The binder covers a surface made mostly of loops on a peptidase M14 domain-containing protein from Euteleostomi, where charged side chains mingle with aromatic ones. It is a 122-residue nanobody, numbered sequentially along its chain, as is the target. All structures and binding effects here are computed, and none has been measured.

Target sequence: LHLNWAMWMDCGVHAREWISPAFCQWFVREALGSYQHDSTMRRLMNHLRIFVMPVFNVDGYHYSWKTDRFWRKTRSKNAKYHCRGVDANRNWKVKWCDEGASRHPCDDTYCGPFPESEPEVRAAARFLRKNRKRLQAYISIHAYAQMLLYPYSYKYATIPNFNCVVSVWSQNAVTALYSAHGVRYRYGPASTTLYVSSGSSIDWAYRHGVPYAFAFELRDTGHYGFLLPEALITPTCTETMRAVRSIALGLLRKCTS

Starting nanobody: QVQLVESGGGLVQPGGSLRLSCAASGFTSSNIVMGWYRQAPGKQRELVARFIKDGKNNYADSVKGRFTISGDNAKNTVYLQMNSLKPEDTAVYYCNARVIGPGGYPGDIKYWGQGTQVTVSS

A model of the two together, with the target as the first chain:
């Protein structure tokens, strides 16, 4: 066991994906609340550093509550256009602003004026680089599609550690999630399972030596979309917790293939 | 053949009321979000109100308490009831529709109406 290994999880990268920040907050509450009576959670917390960023895009999140429920981007100003904001998941310095991102400031997938232009991305990237020796897993929580995704997003290719590490862990995580409420997730490389995109956080994390980089797309598959009812928050968080715990338990064991 | 047809604009005195309507046709997706934007001369187009089916509607701070958005799902129509109108509300009002893709899709598709002029003056 590696007592100093770390796992990072962020939520709320895209403002309108409200179930995402709800999950990070739920995760922290459940982890702390179960420490005394859940020996598995206690083992995880005693052996891993778990970094949680509950609301990555604070300005966008606030704007989605106050003004535009369907806002996605940050709220940064643009020098030449009246449109605000950058897609924080197109802003990372990894094949930045290639296929699957837009150079037009008014588009929902705008990559920004340069990589890491957004303070939120720049601060996260700096923190992750500082902790790179310990950081074994990167998890980013999004909505919606009911998918568990891993690199690459920017190209159609299989990652080097596919056989043992990512495919098996993805399958285990999706199976653990299913065990709660029978909700089915698809899993695979982001480029083939969802679509090609550049400048994404999971590609960046993987490029920078994080062997287990995942993005979740939580409930649902489109019936409610971003407007997931309040009643579905707890079931969604309960099943997602099982998947995240499965990944974390995997970090305490080495892949043998 | 996506179409958004606005109606209801006009000239009104301060303190008066108008009701705008926007009928949407030609959409094949059921995941459509409609709302109203406005653009005054020399200013940016701004969100005024957004209809959230089975949820809390969105309003710009400048219109809260005075404007009410509502929808008729059977007719794919949204309405903007504008009360206590002020000269500052003078603008072209545009109906907007967004087709929402699943998370991560490379962006929502946005459609705009032609606009309807609202003028508030004595």
């Amino acid at each position: 066991l590696h007592l100093n290994w770390a796992m990072w999880m962020d939520c709320g990268v895209h403002a309108r994906e409200w179930i995402s920040p709800a999950f990070c907050q739920w995760f922290v509450r459940e982890a702390l609340g179960s420490y005394q009576h859940d020996s598995t959670m206690r083992r995880l917390m005693n052996h891993l550093r778990i970094f949680v960023m509950p609301v990555f895009n604070v300005d966008g999140y606030h704007y989605s509550w106050k003004t535009d429920r369907f806002w996605r981007k940050t709220r940064s100003k643009n020098a030449k256009y009246h449109c605000r904001g950058v897609d924080a998941n197109r802003n990372w310095k990894v094949k930045w602003c290639d296929e699957g991102a837009s150079r037009h400031p008014c588009d929902d997938t705008y990559c920004g004026p340069f990589p890491e232009s957004e303070p939120e991305v720049r601060a996260a990237a700096r923190f992750l680089r500082k902790n790179r020796k310990r950081l074994q897993a990167y998890i980013s929580i999004h909505a919606y599609a009911q998918m568990l995704l891993y690199p690459y997003s920017y190209k159609y290719a299989t990652i080097p550690n596919f056989n043992c590490v990512v495919s098996v862990w993805s399958q285990n995580a999706v199976t653990a999630l299913y065990s709660a409420h029978g909700v089915r997730y698809r899993y695979g490389p982001a480029s083939t399972t969802l679509y090609v995109s550049s400048g994404s956080s999971i590609d960046w994390a993987y490029r920078h030596g994080v062997p287990y980089a995942f993005a979740f797309e939580l409930r649902d598959t489109g019936h409610y979309g971003f407007l997931l009812p309040e009643a579905l928050i707890t079931p969604t968080c309960t099943e997602t917790m099982r998947a995240v715990r499965s990944i974390a338990l995997g970090l305490l064991r080495k892949c043998t293939s | 053949q996506v179409q958004l047809v606005e109606s209801g604009g006009g000239l009104v005195q301060p303190g008066g009321s108008l009701r705008l309507s926007c009928a949407a046709s030609g959409f094949t997706s059921s995941n459509i979000v409609m709302g109203w934007y406005r653009q005054a001369p020399g200013k940016q187009r701004e969100l005024v109100a957004r209809f959230i089916k089975d949820g809390k509607n969105n309003y710009a701070d400048s219109v809260k308490g005075r404007f009410t958005i509502s929808g008729d799902n059977a007719k794919n129509t949204v309405y903007l009831q504008m009360n206590s109108l002020k000269p500052e509300d003078t603008a072209v009002y545009y109906c907007n529709a967004r087709v929402i893709g699943p998370g991560g899709y490379p962006g929502d598709i946005k459609y705009w109406g032609q606009g309807t002029q609202v003028t508030v003056s004595s």

At the start, the binder's CDR2 and neighbouring framework lie against target T67, D68, R69 and F70. CDR1 touches target F70 and Y144, and CDR3 reaches from F70 to R16, D108, Y144 and Y195. Both chains have a D108. Each trial mutates the running best, which is initially the starting design.

## Trial 1: P106V

P106V in CDR3 is predicted to weaken binding. The proline has no steady target contact, whereas valine packs on target Y195. Binder G104 and Y105 gain backbone hydrogen bonds to target R72, but binder P102 leaves target Y144. The branched side chain may shift the loop unfavourably, although the contacts alone do not account for the decline.

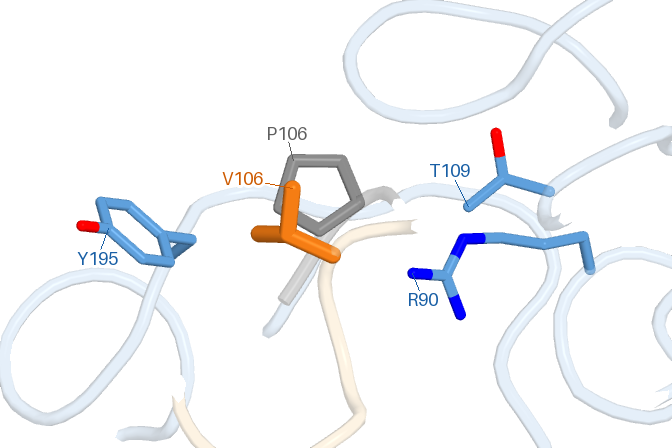
P106V near target R90, T109 and Y195, with the old side chain gray, the new one orange and target residues blue. These views use one predicted model apiece and draw its polar contacts as dashes; the discussion ignores those that don't recur across predictions.

## Trial 2: G103D

With G103D in CDR3, predicted affinity is essentially unchanged, so the mutation is not kept. A backbone hydrogen bond to target Y144 gives way to a salt bridge with target R72 and hydrogen bonds to H14 and Y195. The aspartate also sits close to target E17 and E217, whose negative charge plausibly cancels those gains.

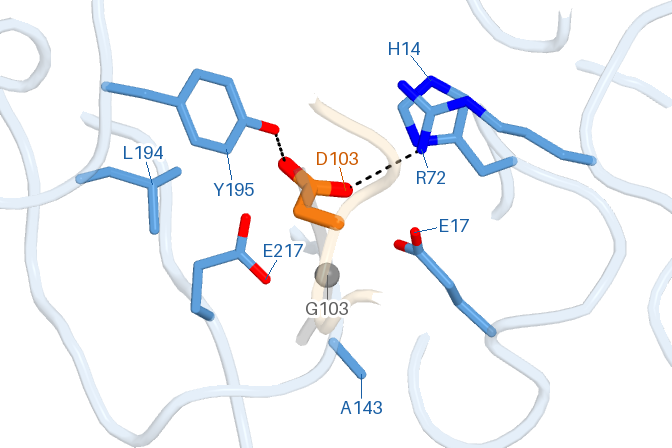
G103D among target H14, E17, R72, Y195 and E217.

## Trial 3: Y105F

Y105F in CDR3 is expected to make little difference and is set aside. The tyrosine packs on target Y195 and hydrogen-bonds to it through the backbone, while phenylalanine only grazes it. In this pose, the hydroxyl appears dispensable.

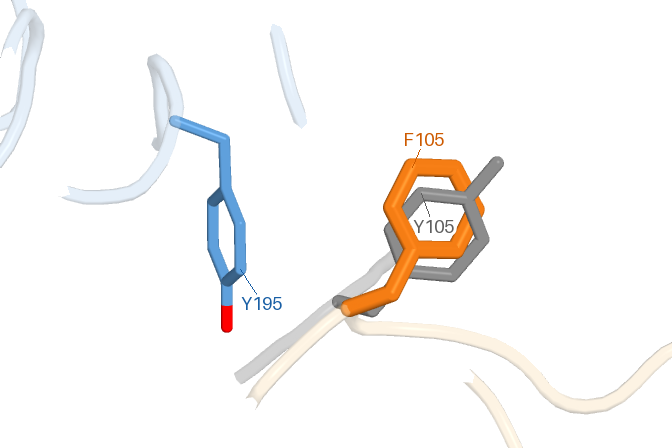
Y105F beside target Y195.

## Trial 4: N58D and R98W

Together, N58D in CDR2 and R98W in CDR3 leave predicted affinity about level, and neither is kept. Aspartate preserves the hydrogen bond to the target R69 backbone but puts negative charge beside target D68. Tryptophan still packs on target F70, giving up the arginine's salt bridge with D68 and hydrogen bond to F70 while removing a like charge near target R16. These effects may offset one another.

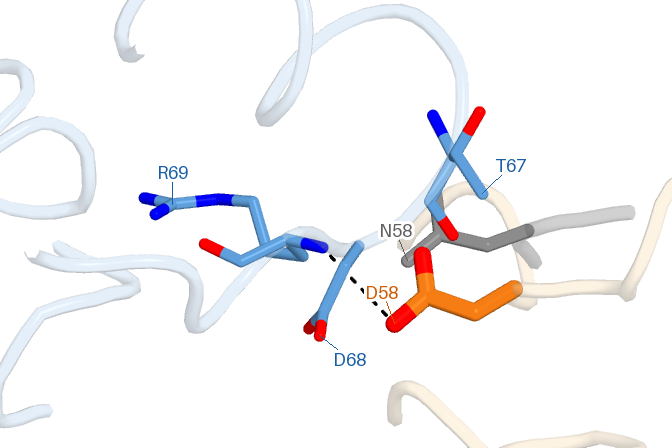
N58D beside target T67, D68 and R69.

## Trial 5: G104V

G104V in CDR3 is expected to hurt. Glycine only brushes target R72 and Y195, while valine packs on target L194 and E217 and makes a backbone hydrogen bond to Y195. The extra contact brings no reward, perhaps because this part of the loop needs glycine's small size or backbone freedom.

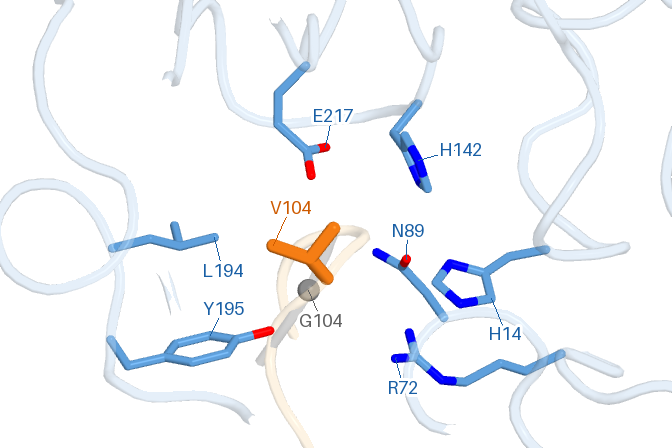
G104V among target R72, L194, Y195 and E217.

## Trial 6: N58L

Predicted affinity decreases sharply with N58L in CDR2. Asparagine packs on target T67 and D68 and hydrogen-bonds to the R69 backbone. The leucine variant has no reliable modelled pose, so its contacts cannot be read. A hydrophobic side chain, unable to hydrogen-bond, is probably a poor partner for this polar patch.

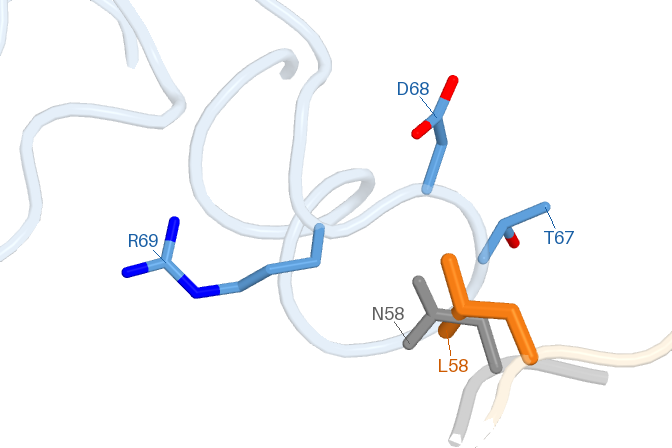
N58L with target T67, D68 and R69.

## Trial 7: I52L and P106A

I52L in CDR2 with P106A in CDR3 is predicted to strengthen binding, and the pair enters the running best. Leucine retains the packing on target R69 and F70 but loses L227. Alanine, unlike proline, packs on target Y195 and forms a backbone hydrogen bond to it. Binder Y105 also gains contact with target R72 and L194, while binder P102 leaves Y144.

Alanine may free the loop without the bulk valine brought in trial 1, but neither mutation is tested alone, so the credit belongs to the pair.

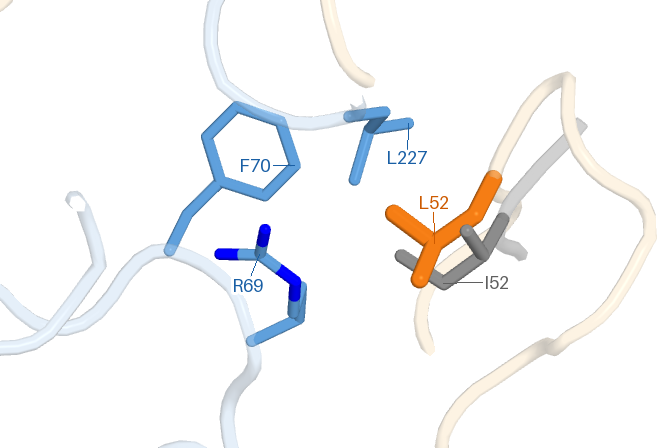
I52L beside target R69, F70 and L227.

## Trial 8: N58E and Y105F

Combining N58E in CDR2 with Y105F in CDR3 is expected to hurt. Glutamate keeps the hydrogen bond to the target R69 backbone, but both it and binder L47 lose their packing on target T67 and D68. Phenylalanine trades target Y195 for L149 and E217. Since Y105F was neutral earlier, the longer acidic side chain near D68 is the likelier cause, though the background has changed since that test.

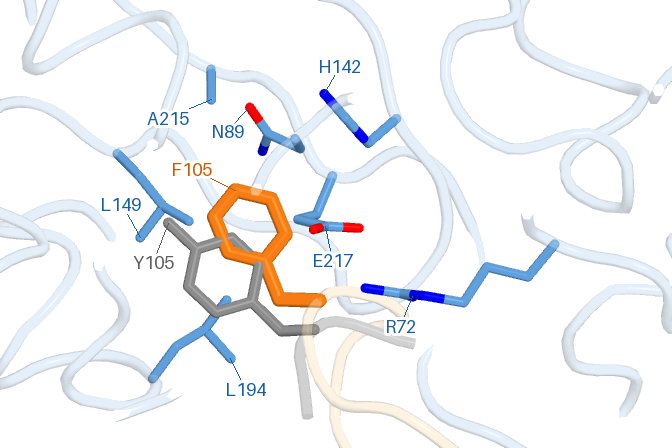
Y105F among target R72, L149, L194 and E217.

## Trial 9: G103S

Predicted affinity increases with G103S in CDR3, which is carried forward. In the running best, the glycine makes only glancing contact with target A143, Y144, A145 and E217. Serine packs on target L194, and the backbone of binder G104 gains hydrogen bonds to target H14 and Y144. Binder Y105 exchanges packing on target Y195 for L149. A small, neutral side chain may seat the loop without the charge conflict that aspartate brought.

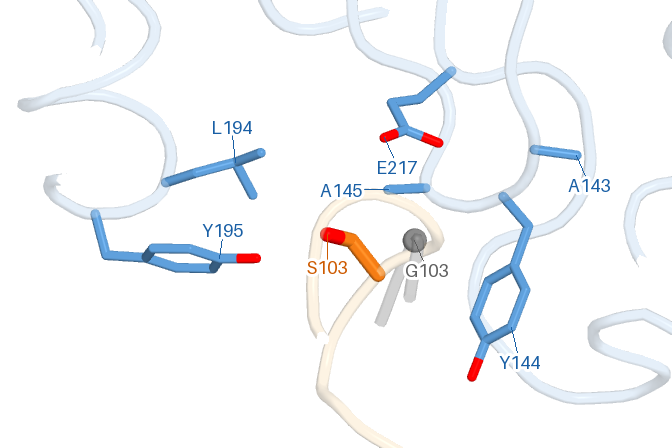
G103S among target Y144, L194, Y195 and E217.

## Trial 10: R98K

R98K in CDR3 is predicted to weaken binding. Lysine still hydrogen-bonds to the target F70 backbone and remains near the like-charged target R16, but the salt bridge with target D108 disappears. Arginine's longer reach probably serves that pairing better, although tryptophan's tolerance in trial 4, in a different design, suggests arginine is not the only option.

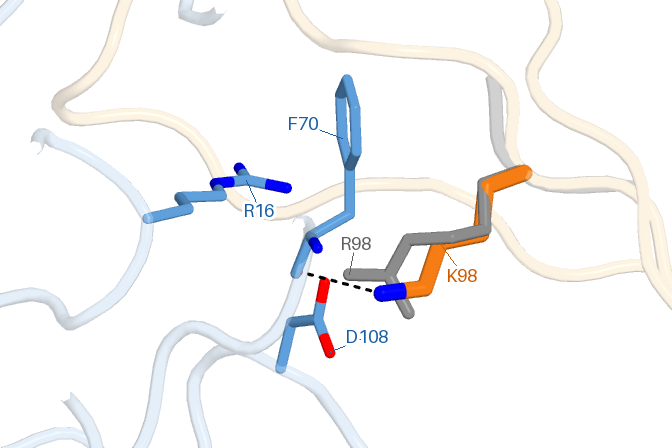
R98K with target R16, F70 and D108.

## Trial 11: G107A

G107A in CDR3 lowers predicted affinity. Glycine lightly touches target R72, D108 and T109, and alanine adds no firm contact. Binder I100 gains target F226, but binder K110 loses its hydrogen bond to the target C106 backbone and binder R50 its packing on F70. Even a methyl group may disturb the loop's shape here.

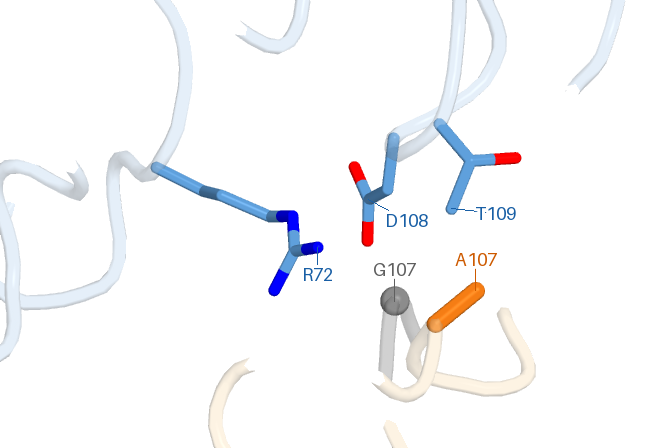
G107A near target R72, D108 and T109.

## Trial 12: R50K and G104F

Predicted affinity decreases when R50K in CDR2 is paired with G104F in CDR3. Lysine holds the salt bridge with target D68 but no longer packs on F70. Phenylalanine packs on target L194 and Y195, at the cost of glycine's backbone hydrogen bonds to H14, R72 and Y144. Binder Y105 also loses its bonds to target R72 and E217. This fits the apparent intolerance of bulk at 104 in trial 5, though R50K may contribute.

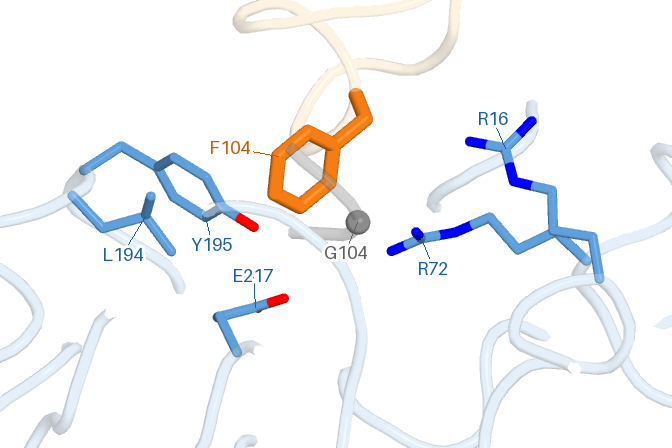
G104F with target R72, L194, Y195 and E217, the old binder laid onto the new pose.

## Trial 13: D108L

D108L in the binder's CDR3 is expected to hurt. The aspartate forms a salt bridge with target R16 and a backbone hydrogen bond to target D108, whereas leucine scarcely reaches R16. Binder G104 also loses its bond to target H14. The salt bridge seems worth more than relief from the repulsion between the two aspartates.

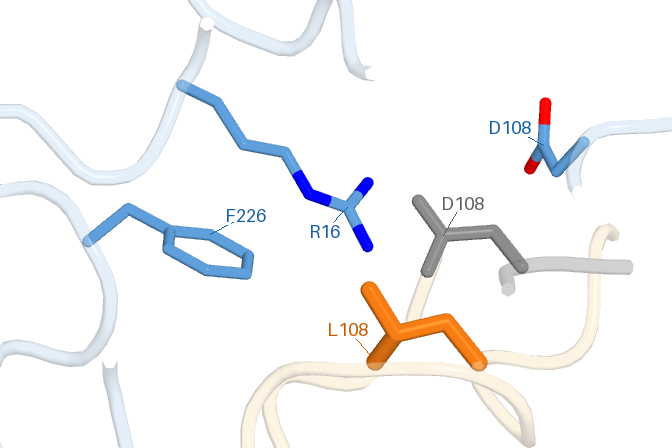
Binder D108L near target R16, D108 and F226.

## Trial 14: G107S

G107S in CDR3 is predicted to weaken binding. Like alanine, serine only skims target D108 and T109. Despite some new packing elsewhere, binder R98 loses its salt bridge with target D108, and binder G104 its hydrogen bond to H14. Polar and nonpolar replacements fare alike, suggesting that the loop relies on glycine's flexibility or lack of bulk.

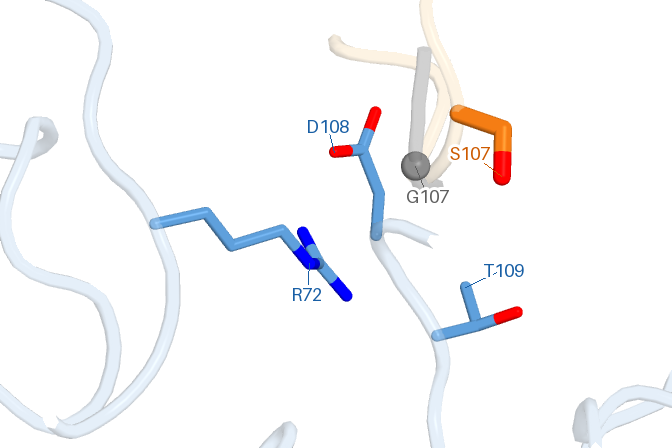
G107S near target R72, D108 and T109.

## Trial 15: N58S

N58S in CDR2 is expected to help and joins the running best. Serine keeps the hydrogen bond to the target R69 backbone while shedding asparagine's packing on T67, D68 and R69. No new contact explains the gain. The shorter side chain may simply make the same bond with less crowding.

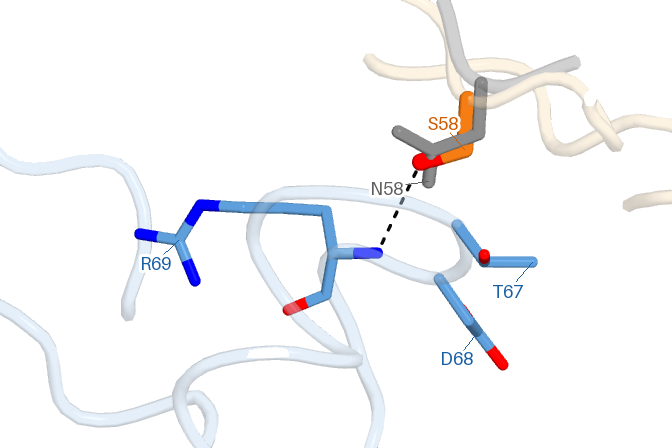
N58S beside target T67, D68 and R69.

## Trial 16: K56N and S58Q

K56N and S58Q, both in CDR2, are predicted to weaken binding greatly. Neither residue at 56 has a steady target contact. Glutamine adds a hydrogen bond to the target T67 backbone and packs on D68 and R69, but binder L47 leaves T67 and binder D61 loses its salt bridge with target K66. The longer side chain may push the framework away, though an effect of K56N cannot be excluded.

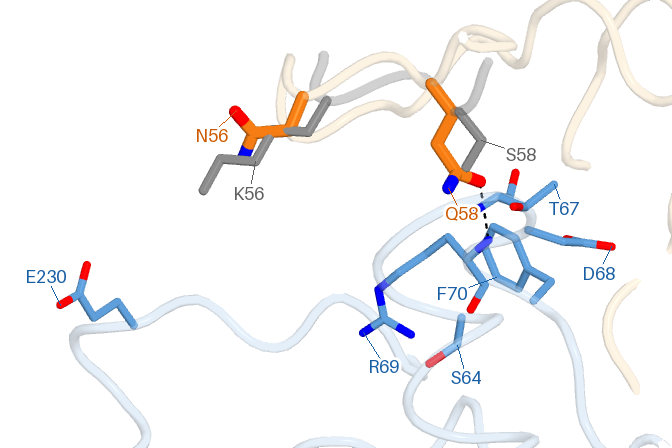
S58Q and K56N with target T67, D68, R69 and F70.

## Trial 17: L52N and S58P

Predicted affinity decreases steeply with L52N and S58P in CDR2. Leucine's packing on target R69 and F70 dwindles to a faint touch with asparagine. Proline packs on target D68 but loses serine's hydrogen bond to the R69 backbone, and binder L47 and R50 lose packing too. Both mutations plausibly loosen this region, and their shares cannot be separated.

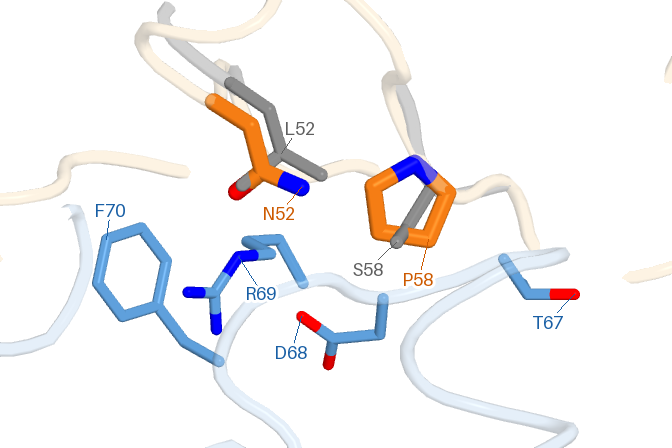
L52N and S58P with target T67, D68, R69 and F70, the old binder laid onto the new pose.

## The final design

The overall best comes from trial 15 and carries I52L, N58S, G103S and P106A. Its predicted affinity is far higher than the starting design's, and its interface is modelled with confidence.

Final nanobody: QVQLVESGGGLVQPGGSLRLSCAASGFTSSNIVMGWYRQAPGKQRELVARFLKDGKNSYADSVKGRFTISGDNAKNTVYLQMNSLKPEDTAVYYCNARVIGPSGYAGDIKYWGQGTQVTVSS

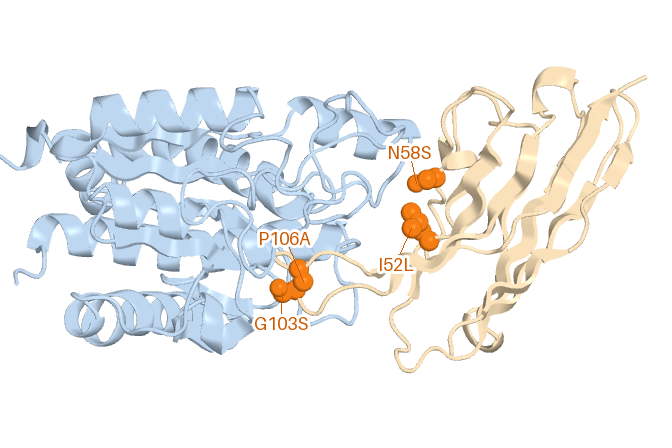
The whole final complex, with the target pale blue, the binder pale orange and side chains that differ from the start as orange spheres.

## What this target wants

Around target K66 to F70, the predictions favor hydrophobic packing flanked by polar contacts. Binder V33, L52 and I100 cover F70, while binder R50 and D61 pair with target D68 and K66. Binder position 58 does best with a short, neutral hydrogen-bond donor for the R69 backbone. Designs with leucine, glutamate, glutamine or proline there fare worse, although only leucine is tested alone.

In CDR3, the predictions favor small residues around an aromatic one: serine at 103, glycine at 104 and 107, and alanine at 106, the last supported only together with I52L. This loop's backbone hydrogen-bonds to target H14, R72, R90, Y144 and E217, while binder Y105 packs on H142, L194, A215 and E217. Charge pairs complete the interface, with binder D108 facing target R16, and binder R98 and K110 facing target D108.

The predictions argue against replacing either glycine, putting valine at 106, shortening R98 to lysine or swapping the acid at binder 108 for a hydrophobic residue. Added side-chain contact often accompanies weaker predicted binding here, so a close backbone fit appears to matter more than bulk.